The site on this ABM domain-containing protein posed a problem of mixed chemistry. Its helices and strands placed acidic and basic side chains beside nonpolar ones, so a binder had to cover greasy surface while compensating any charged groups that it cut off from water. A nanobody was varied against this site, and each design was compared with the parent sequence, meaning the best design up to that point. All structures and binding effects were computed, and none was measured.

Target sequence: MSEQIRLVILITTLPGRGHEQIAAFERLAPTVRAEEGCLRYDLHQVAGDPDRFVLIEQWAGRQALDAHDAAPHMVEADAANKAFRAGPAEVIRLAADPVA

Starting nanobody: QVQLVETGGGLVQPGGSLRLSCTASGFTFTDSSSHWVRQAPGKGLEWLSGIGGESGTTFYADSVKGRFTISRDNAKNTLYLQMNSLQPDDTAVYFCAKKAPDSSGLRGFYWGQGTQVTVSS

In silico complex, binder last:
Amino acid sequence: MSEQIRLVILITTLPGRGHEQIAAFERLAPTVRAEEGCLRYDLHQVAGDPDRFVLIEQWAGRQALDAHDAAPHMVEADAANKAFRAGPAEVIRLAADPVA
Amino acid sequence: QVQLVETGGGLVQPGGSLRLSCTASGFTFTDSSSHWVRQAPGKGLEWLSGIGGESGTTFYADSVKGRFTISRDNAKNTLYLQMNSLQPDDTAVYFCAKKAPDSSGLRGFYWGQGTQVTVSS
Repeated sequence: MSEQIRLVILITTLPGRGHEQIAAFERLAPTVRAEEGCLRYDLHQVAGDPDRFVLIEQWAGRQALDAHDAAPHMVEADAANKAFRAGPAEVIRLAADPVA
Repeated sequence: QVQLVETGGGLVQPGGSLRLSCTASGFTFTDSSSHWVRQAPGKGLEWLSGIGGESGTTFYADSVKGRFTISRDNAKNTLYLQMNSLQPDDTAVYFCAKKAPDSSGLRGFYWGQGTQVTVSS
């Protein structure tokens, strides 16, 4: 049923450091995509702004998301990201199902 | 605002023990997971241990299992790491981290500034 969780993550890097966000995502994404219950994990760069990104996440349920949020690789990645991010990433939590 | 402050680091001899503390202000430890991480000189970050928010379930990296114990005192809003049988390779800066709770609107972790642990004869 509609127990899936859909998140939109808004990321801004320090000026001129968007490339580091891309490199960090490329290193992390295979591990995240292999997590149980990871349905989508995709980074998009904002058109016309190389320092702004949208990360799309989709999880099979709350347990999968909670396990992801507590995973050692996420804690370590968050620490490393501070070197190039302008601030904390913001989250928009979507309704489970897209509007039909 | 949200702050995490680590204390309890210092110099110990091999085989010794230390207890690290991490005091939180601006939120409650039980609303999300909390973790200990270290960075040894010239190395990357190493996750050591975590404790679930409401569940209180504990997790450990293989490198410290049996020697380190994570705990928390919710009344004091403090996270602990008891470290026993310390060896020179445990020398590092130790950080606490707390996942930003759902209510914050943020995705990521809050971090302390770290406390130095040095294991040397």

Residues were numbered sequentially along each chain, without an antibody numbering scheme.

## Design 1

Changing threonine 28 to serine and aspartate 102 to methionine was flagged as a predicted affinity gain. In the binder's CDR3, Asp102 had formed salt bridges with target Arg62 and Arg93, whereas Met102 lay against the target's nonpolar strand residues Leu7 and Val91. Binder Ser33 gained contact with target Ala70, and binder Lys99 lost its salt bridge to target Asp69. Nonpolar burial may have helped, although it was not separated from the change at CDR1 position 28, which made no lasting contact. Both changes were carried forward.

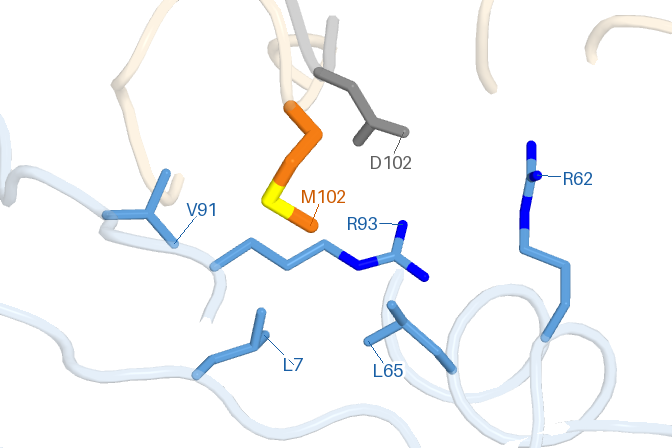
Aspartate 102 to methionine, with the old side chain gray, the new one orange, and target Leu7, Arg62, Val91 and Arg93 blue. Here and below, any dashes link polar atoms that lie close in one sampled model; the text counts only contacts that most of the models share.

## Design 2

With serine 33 changed to arginine and histidine 35 to tryptophan, the nanobody ended up with far worse predicted binding. Both CDR1 positions still touched target Ala70, and Trp35 kept the contact with target Val75, but binder Trp47 lost its packing and backbone hydrogen bond with target Glu76. The bulkier pair may have pushed the framework away from this helical surface.

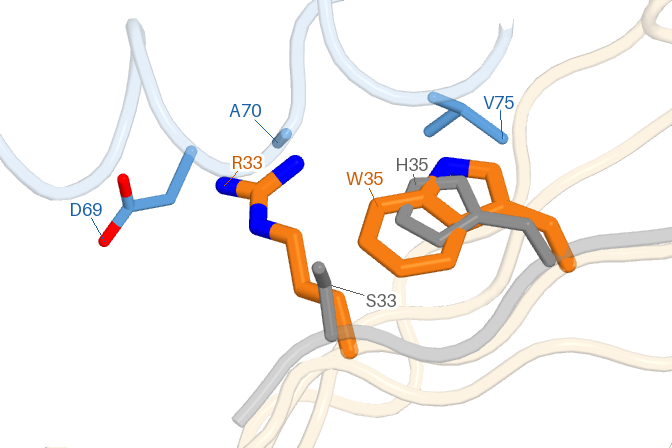
Histidine 35 to tryptophan and serine 33 to arginine, beside target Asp69, Ala70 and Val75.

## Design 3

The computed effect of changing glycine 105 to isoleucine and arginine 107 to valine was to weaken binding greatly. These CDR3 positions kept their backbone hydrogen bonds to target Val91 and Ala89, respectively. Val107 also preserved arginine's nonpolar contacts, but could not replace its salt bridges to target Glu57 and Asp69, a likely source of the penalty. Binder Met102 also left target Leu7 and Val91.

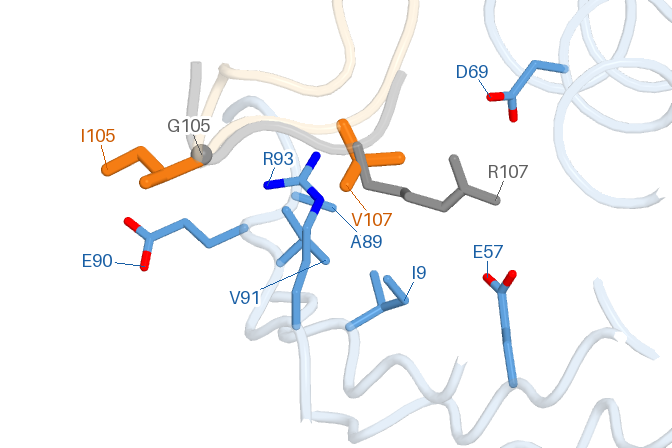
Arginine 107 to valine and glycine 105 to isoleucine, with target Glu57, Asp69, Ala89 and Val91.

## Design 4

For lysine 99 to leucine, methionine 102 to glutamate and leucine 106 to arginine, the conclusion was that predicted binding deteriorated. Within CDR3, Leu99 still met target Asp69 and Arg106 still met target Pro88, while Glu102 exchanged nonpolar packing for salt bridges to target Arg62 and Arg93. Binder Ser33 lost target Ala70. Leucine beside a carboxylate may have been unfavorable, but no change was isolated.

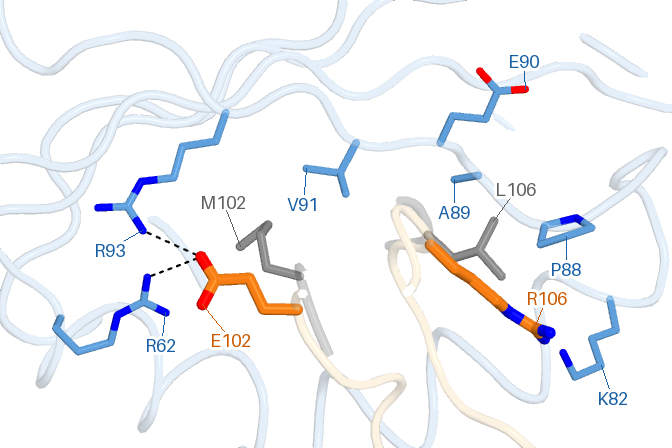
Leucine 106 to arginine and methionine 102 to glutamate, with target Arg62, Pro88 and Arg93.

## Design 5

After the changes of lysine 99 to asparagine and arginine 107 to methionine, modelled affinity stood far below that of the parent sequence. Binder Asn99 scarcely reached target Asp69. Met107 covered target Ile9, Ala89 and Val91 as arginine had, but without the salt bridges, suggesting that a long nonpolar chain could not substitute for the charge. The binder's framework also lost contact with target Glu76 and Ala79.

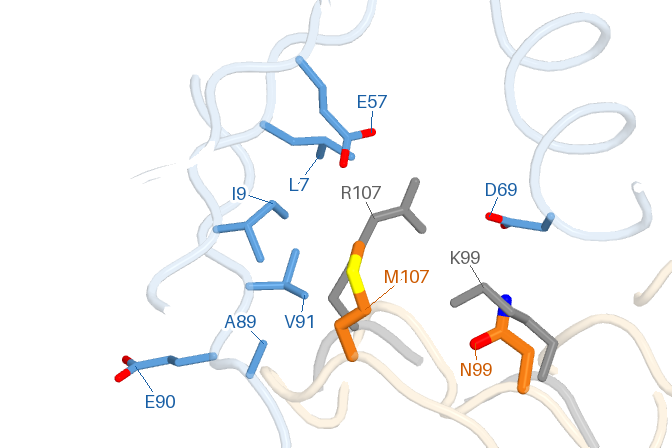
Arginine 107 to methionine and lysine 99 to asparagine, with target Ile9, Glu57, Asp69 and Val91.

## Design 6

When the changes serine 33 to leucine and phenylalanine 109 to tyrosine were introduced, the nanobody was predicted to be a much looser partner. Leu33 stayed against target Ala70. In CDR3, Tyr109 kept the packing with target Met74, Val75 and Asp78 and hydrogen-bonded to the backbone of target Asp69, but its own backbone no longer bonded to Asp78. Binder Lys99 regained its salt bridge. Crowding at position 33 or the cost of accommodating the hydroxyl may have outweighed the new bonds.

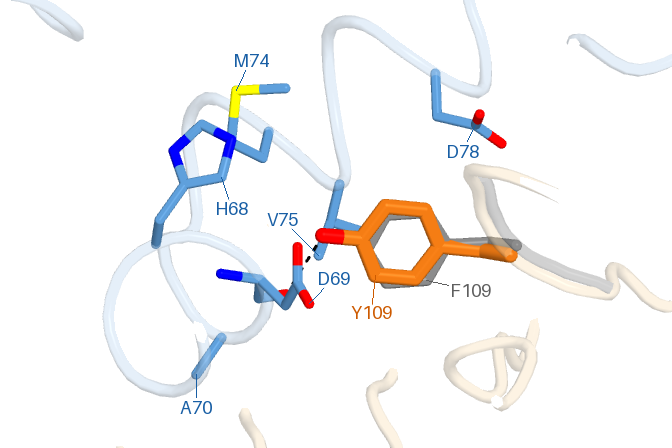
Phenylalanine 109 to tyrosine, among target Asp69, Met74, Val75 and Asp78.

## Design 7

Changing lysine 99 to serine, leucine 106 to asparagine and arginine 107 to serine was flagged as a large predicted affinity loss. In the parent sequence, these residues had supplied packing against target Asp69 and Pro88 and the salt bridges to target Glu57 and Asp69. Small polar replacements probably removed too much of the CDR3 anchorage, but the variant could not be placed reliably enough to assign new contacts.

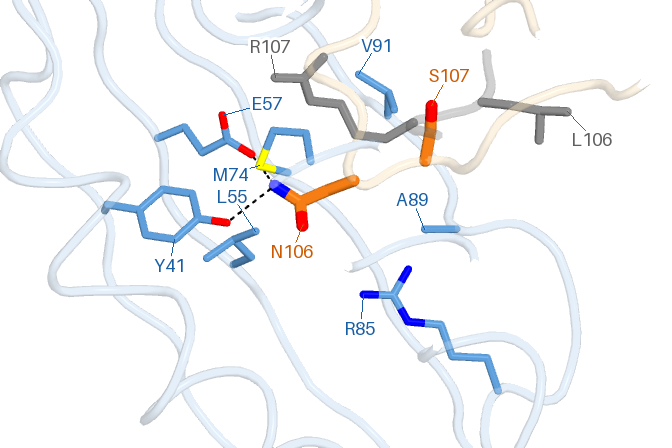
Arginine 107 to serine and leucine 106 to asparagine, with target Glu57, Ala89 and Val91.

## Design 8

With glycine 105 changed to asparagine and arginine 107 to alanine, the nanobody was expected to bind worse. Both backbone bonds to the target survived, but Ala107 lacked the salt bridges and the contact with target Val91, and binder Met102 lost its nonpolar packing. The missing charge was again a plausible cause. The contacts did not explain why the penalty was smaller than in the other designs lacking Arg107.

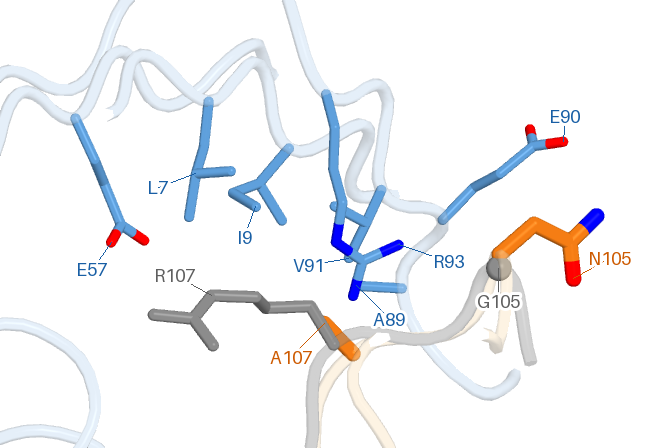
Arginine 107 to alanine and glycine 105 to asparagine, with target Ile9, Glu57, Ala89 and Val91.

## Design 9

The modelled effect of changing glycine 105 to leucine and glycine 108 to arginine was to weaken binding. Leu105 retained the backbone bond to target Val91, and Arg108 reached target Pro88, where glycine had only grazed target Asp78. Binder Met102 moved from target Leu7 and Val91 to Leu65. Adding side chains to both glycines may have reshaped CDR3 unfavorably.

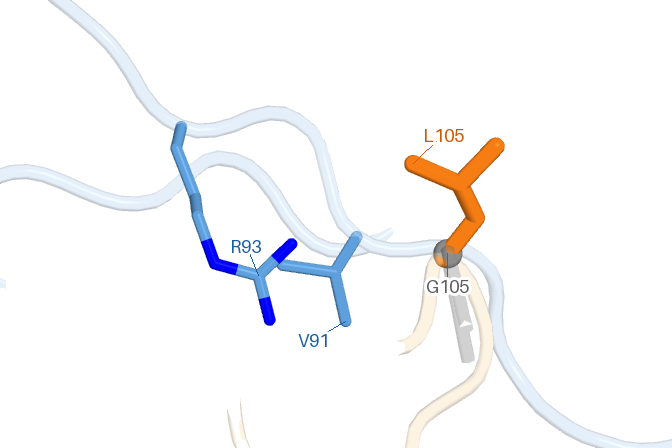
Glycine 105 to leucine, near target Val91 and Arg93.

## Design 10

For threonine 57 to serine, lysine 99 to leucine and methionine 102 to glutamate, the upshot was that computed binding deteriorated. Binder position 57, in CDR2, made no persistent contact before or after, and Leu99 remained against target Asp69. Glu102 gave up methionine's contacts to pair with target Arg62 and Arg93, but also approached the like charge of target Asp66. The resemblance to design 4 implicated the shared Leu99 and Glu102 combination without distinguishing its members.

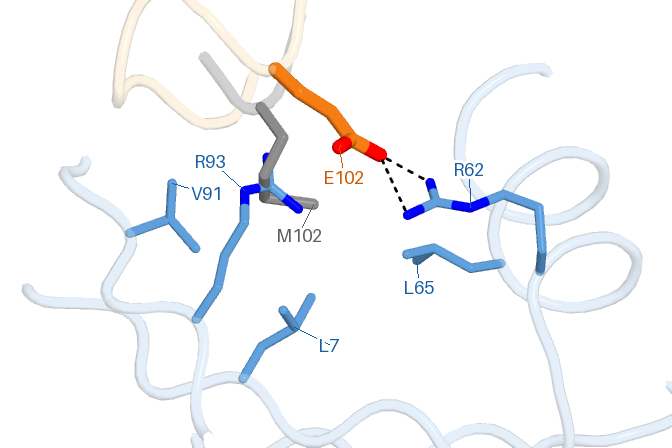
Methionine 102 to glutamate, with target Leu7, Arg62, Val91 and Arg93.

## Design 11

After the changes of serine 33 to phenylalanine, glycine 105 to arginine and phenylalanine 109 to valine, predicted affinity was greatly diminished relative to the parent sequence. No dependable model of the complex emerged. Valine may have been too small to replace the ring against target Met74, Val75 and Asp78, while the other changes added bulk where the binder had met target Ala70 and Val91.

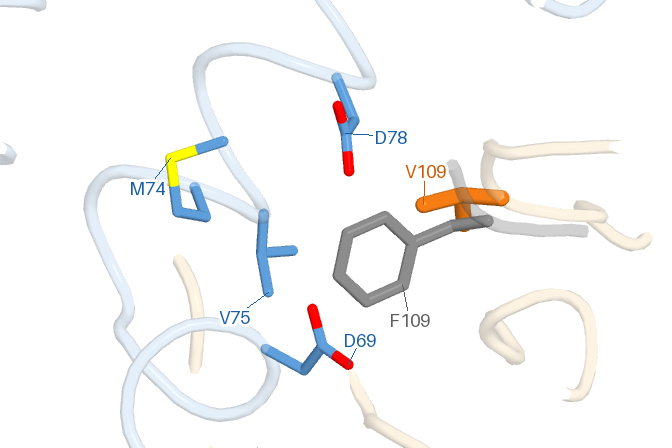
Phenylalanine 109 to valine, with target Met74, Val75 and Asp78.

## Design 12

When the changes phenylalanine 29 to leucine, lysine 99 to glutamate and methionine 102 to glutamate were introduced, the nanobody was predicted to be a tighter partner. Glu102 again traded nonpolar packing for salt bridges to target Arg62 and Arg93. Binder Leu106 gained contact with target Glu90 and the backbone of binder Phe109 bonded to target Lys82, although binder Arg107 lost its packing with target Ile9 and Val91.

The contacts explained this result poorly: CDR1 position 29 had no stable target contact, Glu99 lay against the like charge of target Asp69, and Glu102 had also appeared in designs 4 and 10. The three changes were carried forward together.

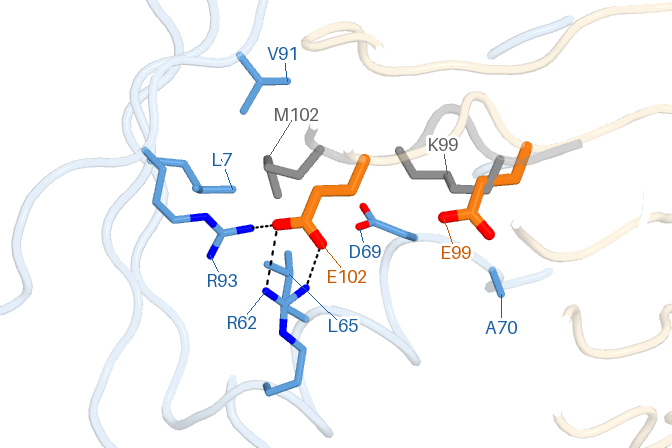
Methionine 102 to glutamate and lysine 99 to glutamate, with target Arg62, Asp69 and Arg93.

## Design 13

Changing glycine 52 to methionine and leucine 106 to valine was flagged as a computed affinity gain. In CDR2, where Gly52 had made no lasting contact, Met52 reached target Asp66 and Ala70, and binder Phe59 settled against target Pro72. Val106 kept target Pro88 while exchanging target Glu90 for Ala89. Recruiting CDR2 to the helical surface plausibly helped, although valine may also have contributed. This design became the parent sequence.

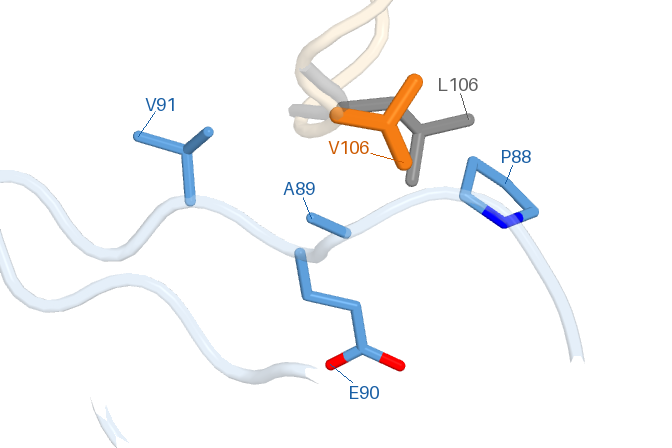
Leucine 106 to valine, beside target Pro88, Ala89 and Glu90.

## Design 14

With arginine 107 changed to leucine and phenylalanine 109 to asparagine, the nanobody ended up with far worse modelled binding. Its placement on the target was uncertain, leaving the new contacts unknown. The changes removed both the charge that had paired with target Glu57 and Asp69 and the ring that had covered target Val75 and Asp78, probably depriving CDR3 of its main anchors.

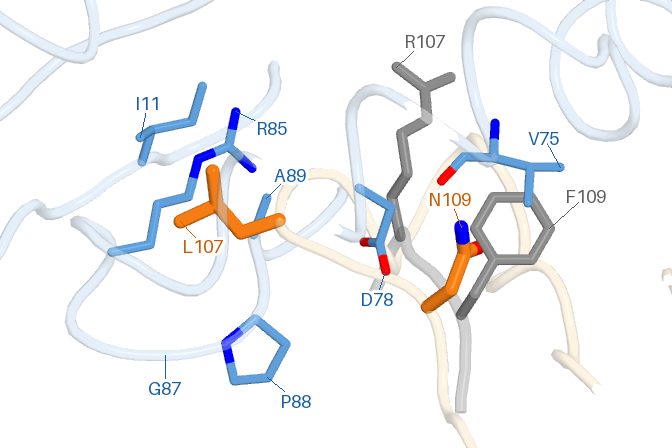
Arginine 107 to leucine and phenylalanine 109 to asparagine, overlaid on the earlier design's pose, with target Val75, Asp78 and Ala89.

## Design 15

The predicted effect of changing serine 33 to phenylalanine and phenylalanine 109 to tyrosine was to weaken binding sharply. Phe33 still touched target Ala70, but binder Met52 lost that residue and binder Phe59 lost target Pro72. Tyr109 bonded to the backbone of target Asp69 while forfeiting its backbone bonds to target Asp78 and Lys82. Bulk at position 33 may have displaced CDR2, but, as in design 6, its effect could not be separated from that of tyrosine.

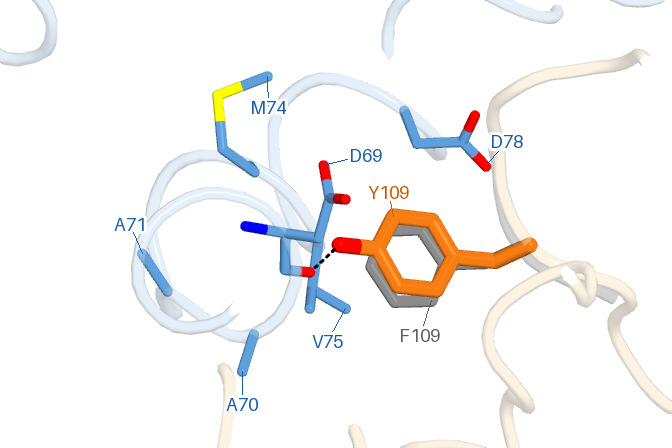
Phenylalanine 109 to tyrosine, with target Asp69, Met74, Val75 and Asp78.

## Design 16

For phenylalanine 59 to methionine and glycine 105 to phenylalanine, the conclusion was that predicted binding held roughly steady. Met59 gave up the contact with target Pro72 and only brushed target Ala70, while Phe105 preserved the backbone bond to target Val91. Unless the effects cancelled, the Pro72 contact of position 59 was dispensable and position 105 could accept a large side chain. Neither change was retained.

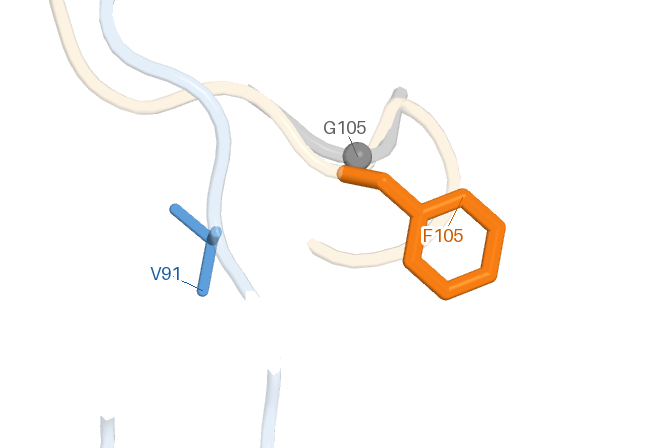
Glycine 105 to phenylalanine, beside target Val91.

## Design 17

After the changes of serine 33 to methionine and glycine 105 to aspartate, computed affinity stood far below that of the parent sequence. Met33 still touched target Ala70, and Asp105 kept the backbone bond to target Val91. Although new hydrogen bonds appeared elsewhere, CDR2 again lost target Ala70 and Pro72, and binder Phe109 lost its backbone bond to target Asp78. Crowding at position 33 fitted this pattern, but a cost from the added charge could not be excluded.

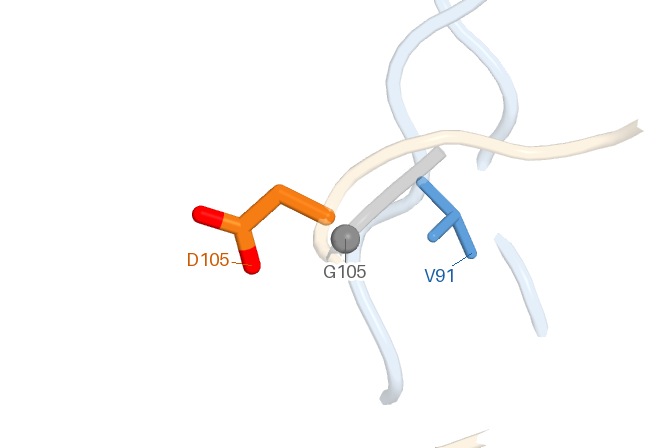
Glycine 105 to aspartate, beside target Val91.

## Design 18

When the changes glutamate 102 to tryptophan, valine 106 to arginine and glycine 108 to arginine were introduced, the nanobody was expected to be a far looser partner. No trustworthy binding geometry was obtained. Tryptophan could not reproduce the salt bridges to target Arg62 and Arg93, and the arginines added bulk and positive charge where small residues had lain near target Pro88, Ala89 and Asp78. Any of these changes could have disrupted CDR3.

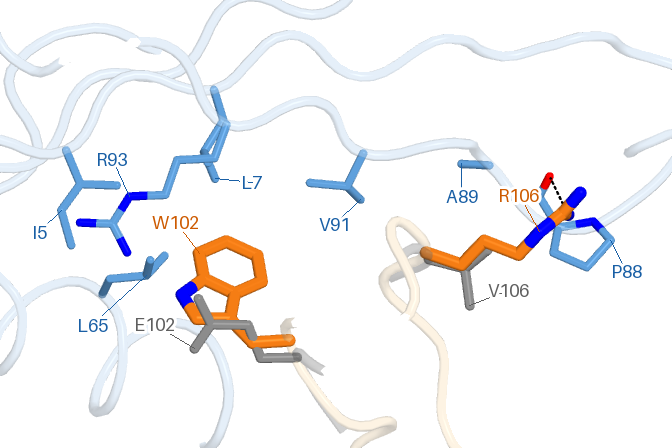
Glutamate 102 to tryptophan and valine 106 to arginine, with target Leu7, Pro88, Ala89 and Arg93.

## Preferences of the target

Design 13 was the best overall, with a confidently modelled interface and far better predicted binding than the starting nanobody. It differed from the start in carrying Ser28, Leu29, Met52, Glu99, Glu102 and Val106.

Final sequence: QVQLVETGGGLVQPGGSLRLSCTASGFSLTDSSSHWVRQAPGKGLEWLSGIMGESGTTFYADSVKGRFTISRDNAKNTLYLQMNSLQPDDTAVYFCAKEAPESSGVRGFYWGQGTQVTVSS

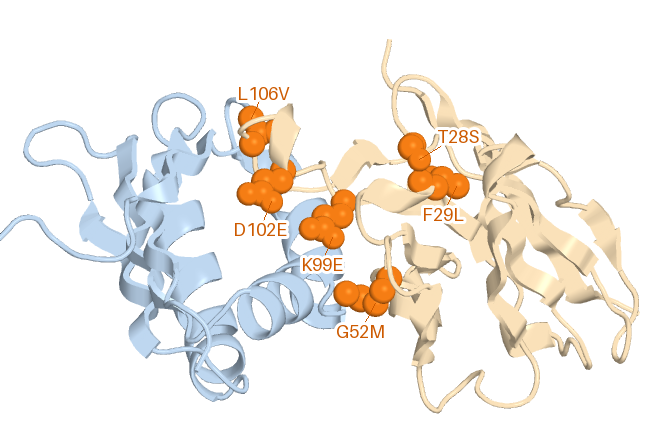
The whole final complex, with the target pale blue, the binder pale orange and the side chains that differ from the start as orange spheres.

The predictions favored a binder whose CDR3 combined charge pairing with backbone hydrogen bonding. Arg107 paired with target Glu57 and Asp69, and every design that replaced it fared worse, always alongside other changes. The backbones of binder positions 105 and 107 bonded to target Val91 and Ala89, with a compact nonpolar residue at 106 resting on target Pro88. Position 102 could use methionine against nonpolar target residues or glutamate against target Arg62 and Arg93. Glutamate there was favored together with Leu29 and Glu99, and disfavored in the designs containing Leu99.

Against the target's helices, the favored binder kept Ser33 and His35 beside target Ala70, extended Met52 to target Asp66 and Ala70, and surrounded target Val75 with the aromatic rings of Phe109 and the framework residues Trp47 and Trp111, the latter two never varied. The predictions argued against combinations that removed the positive charge at 107, enlarged residue 33, replaced Phe109 or put arginine at 106 or 108.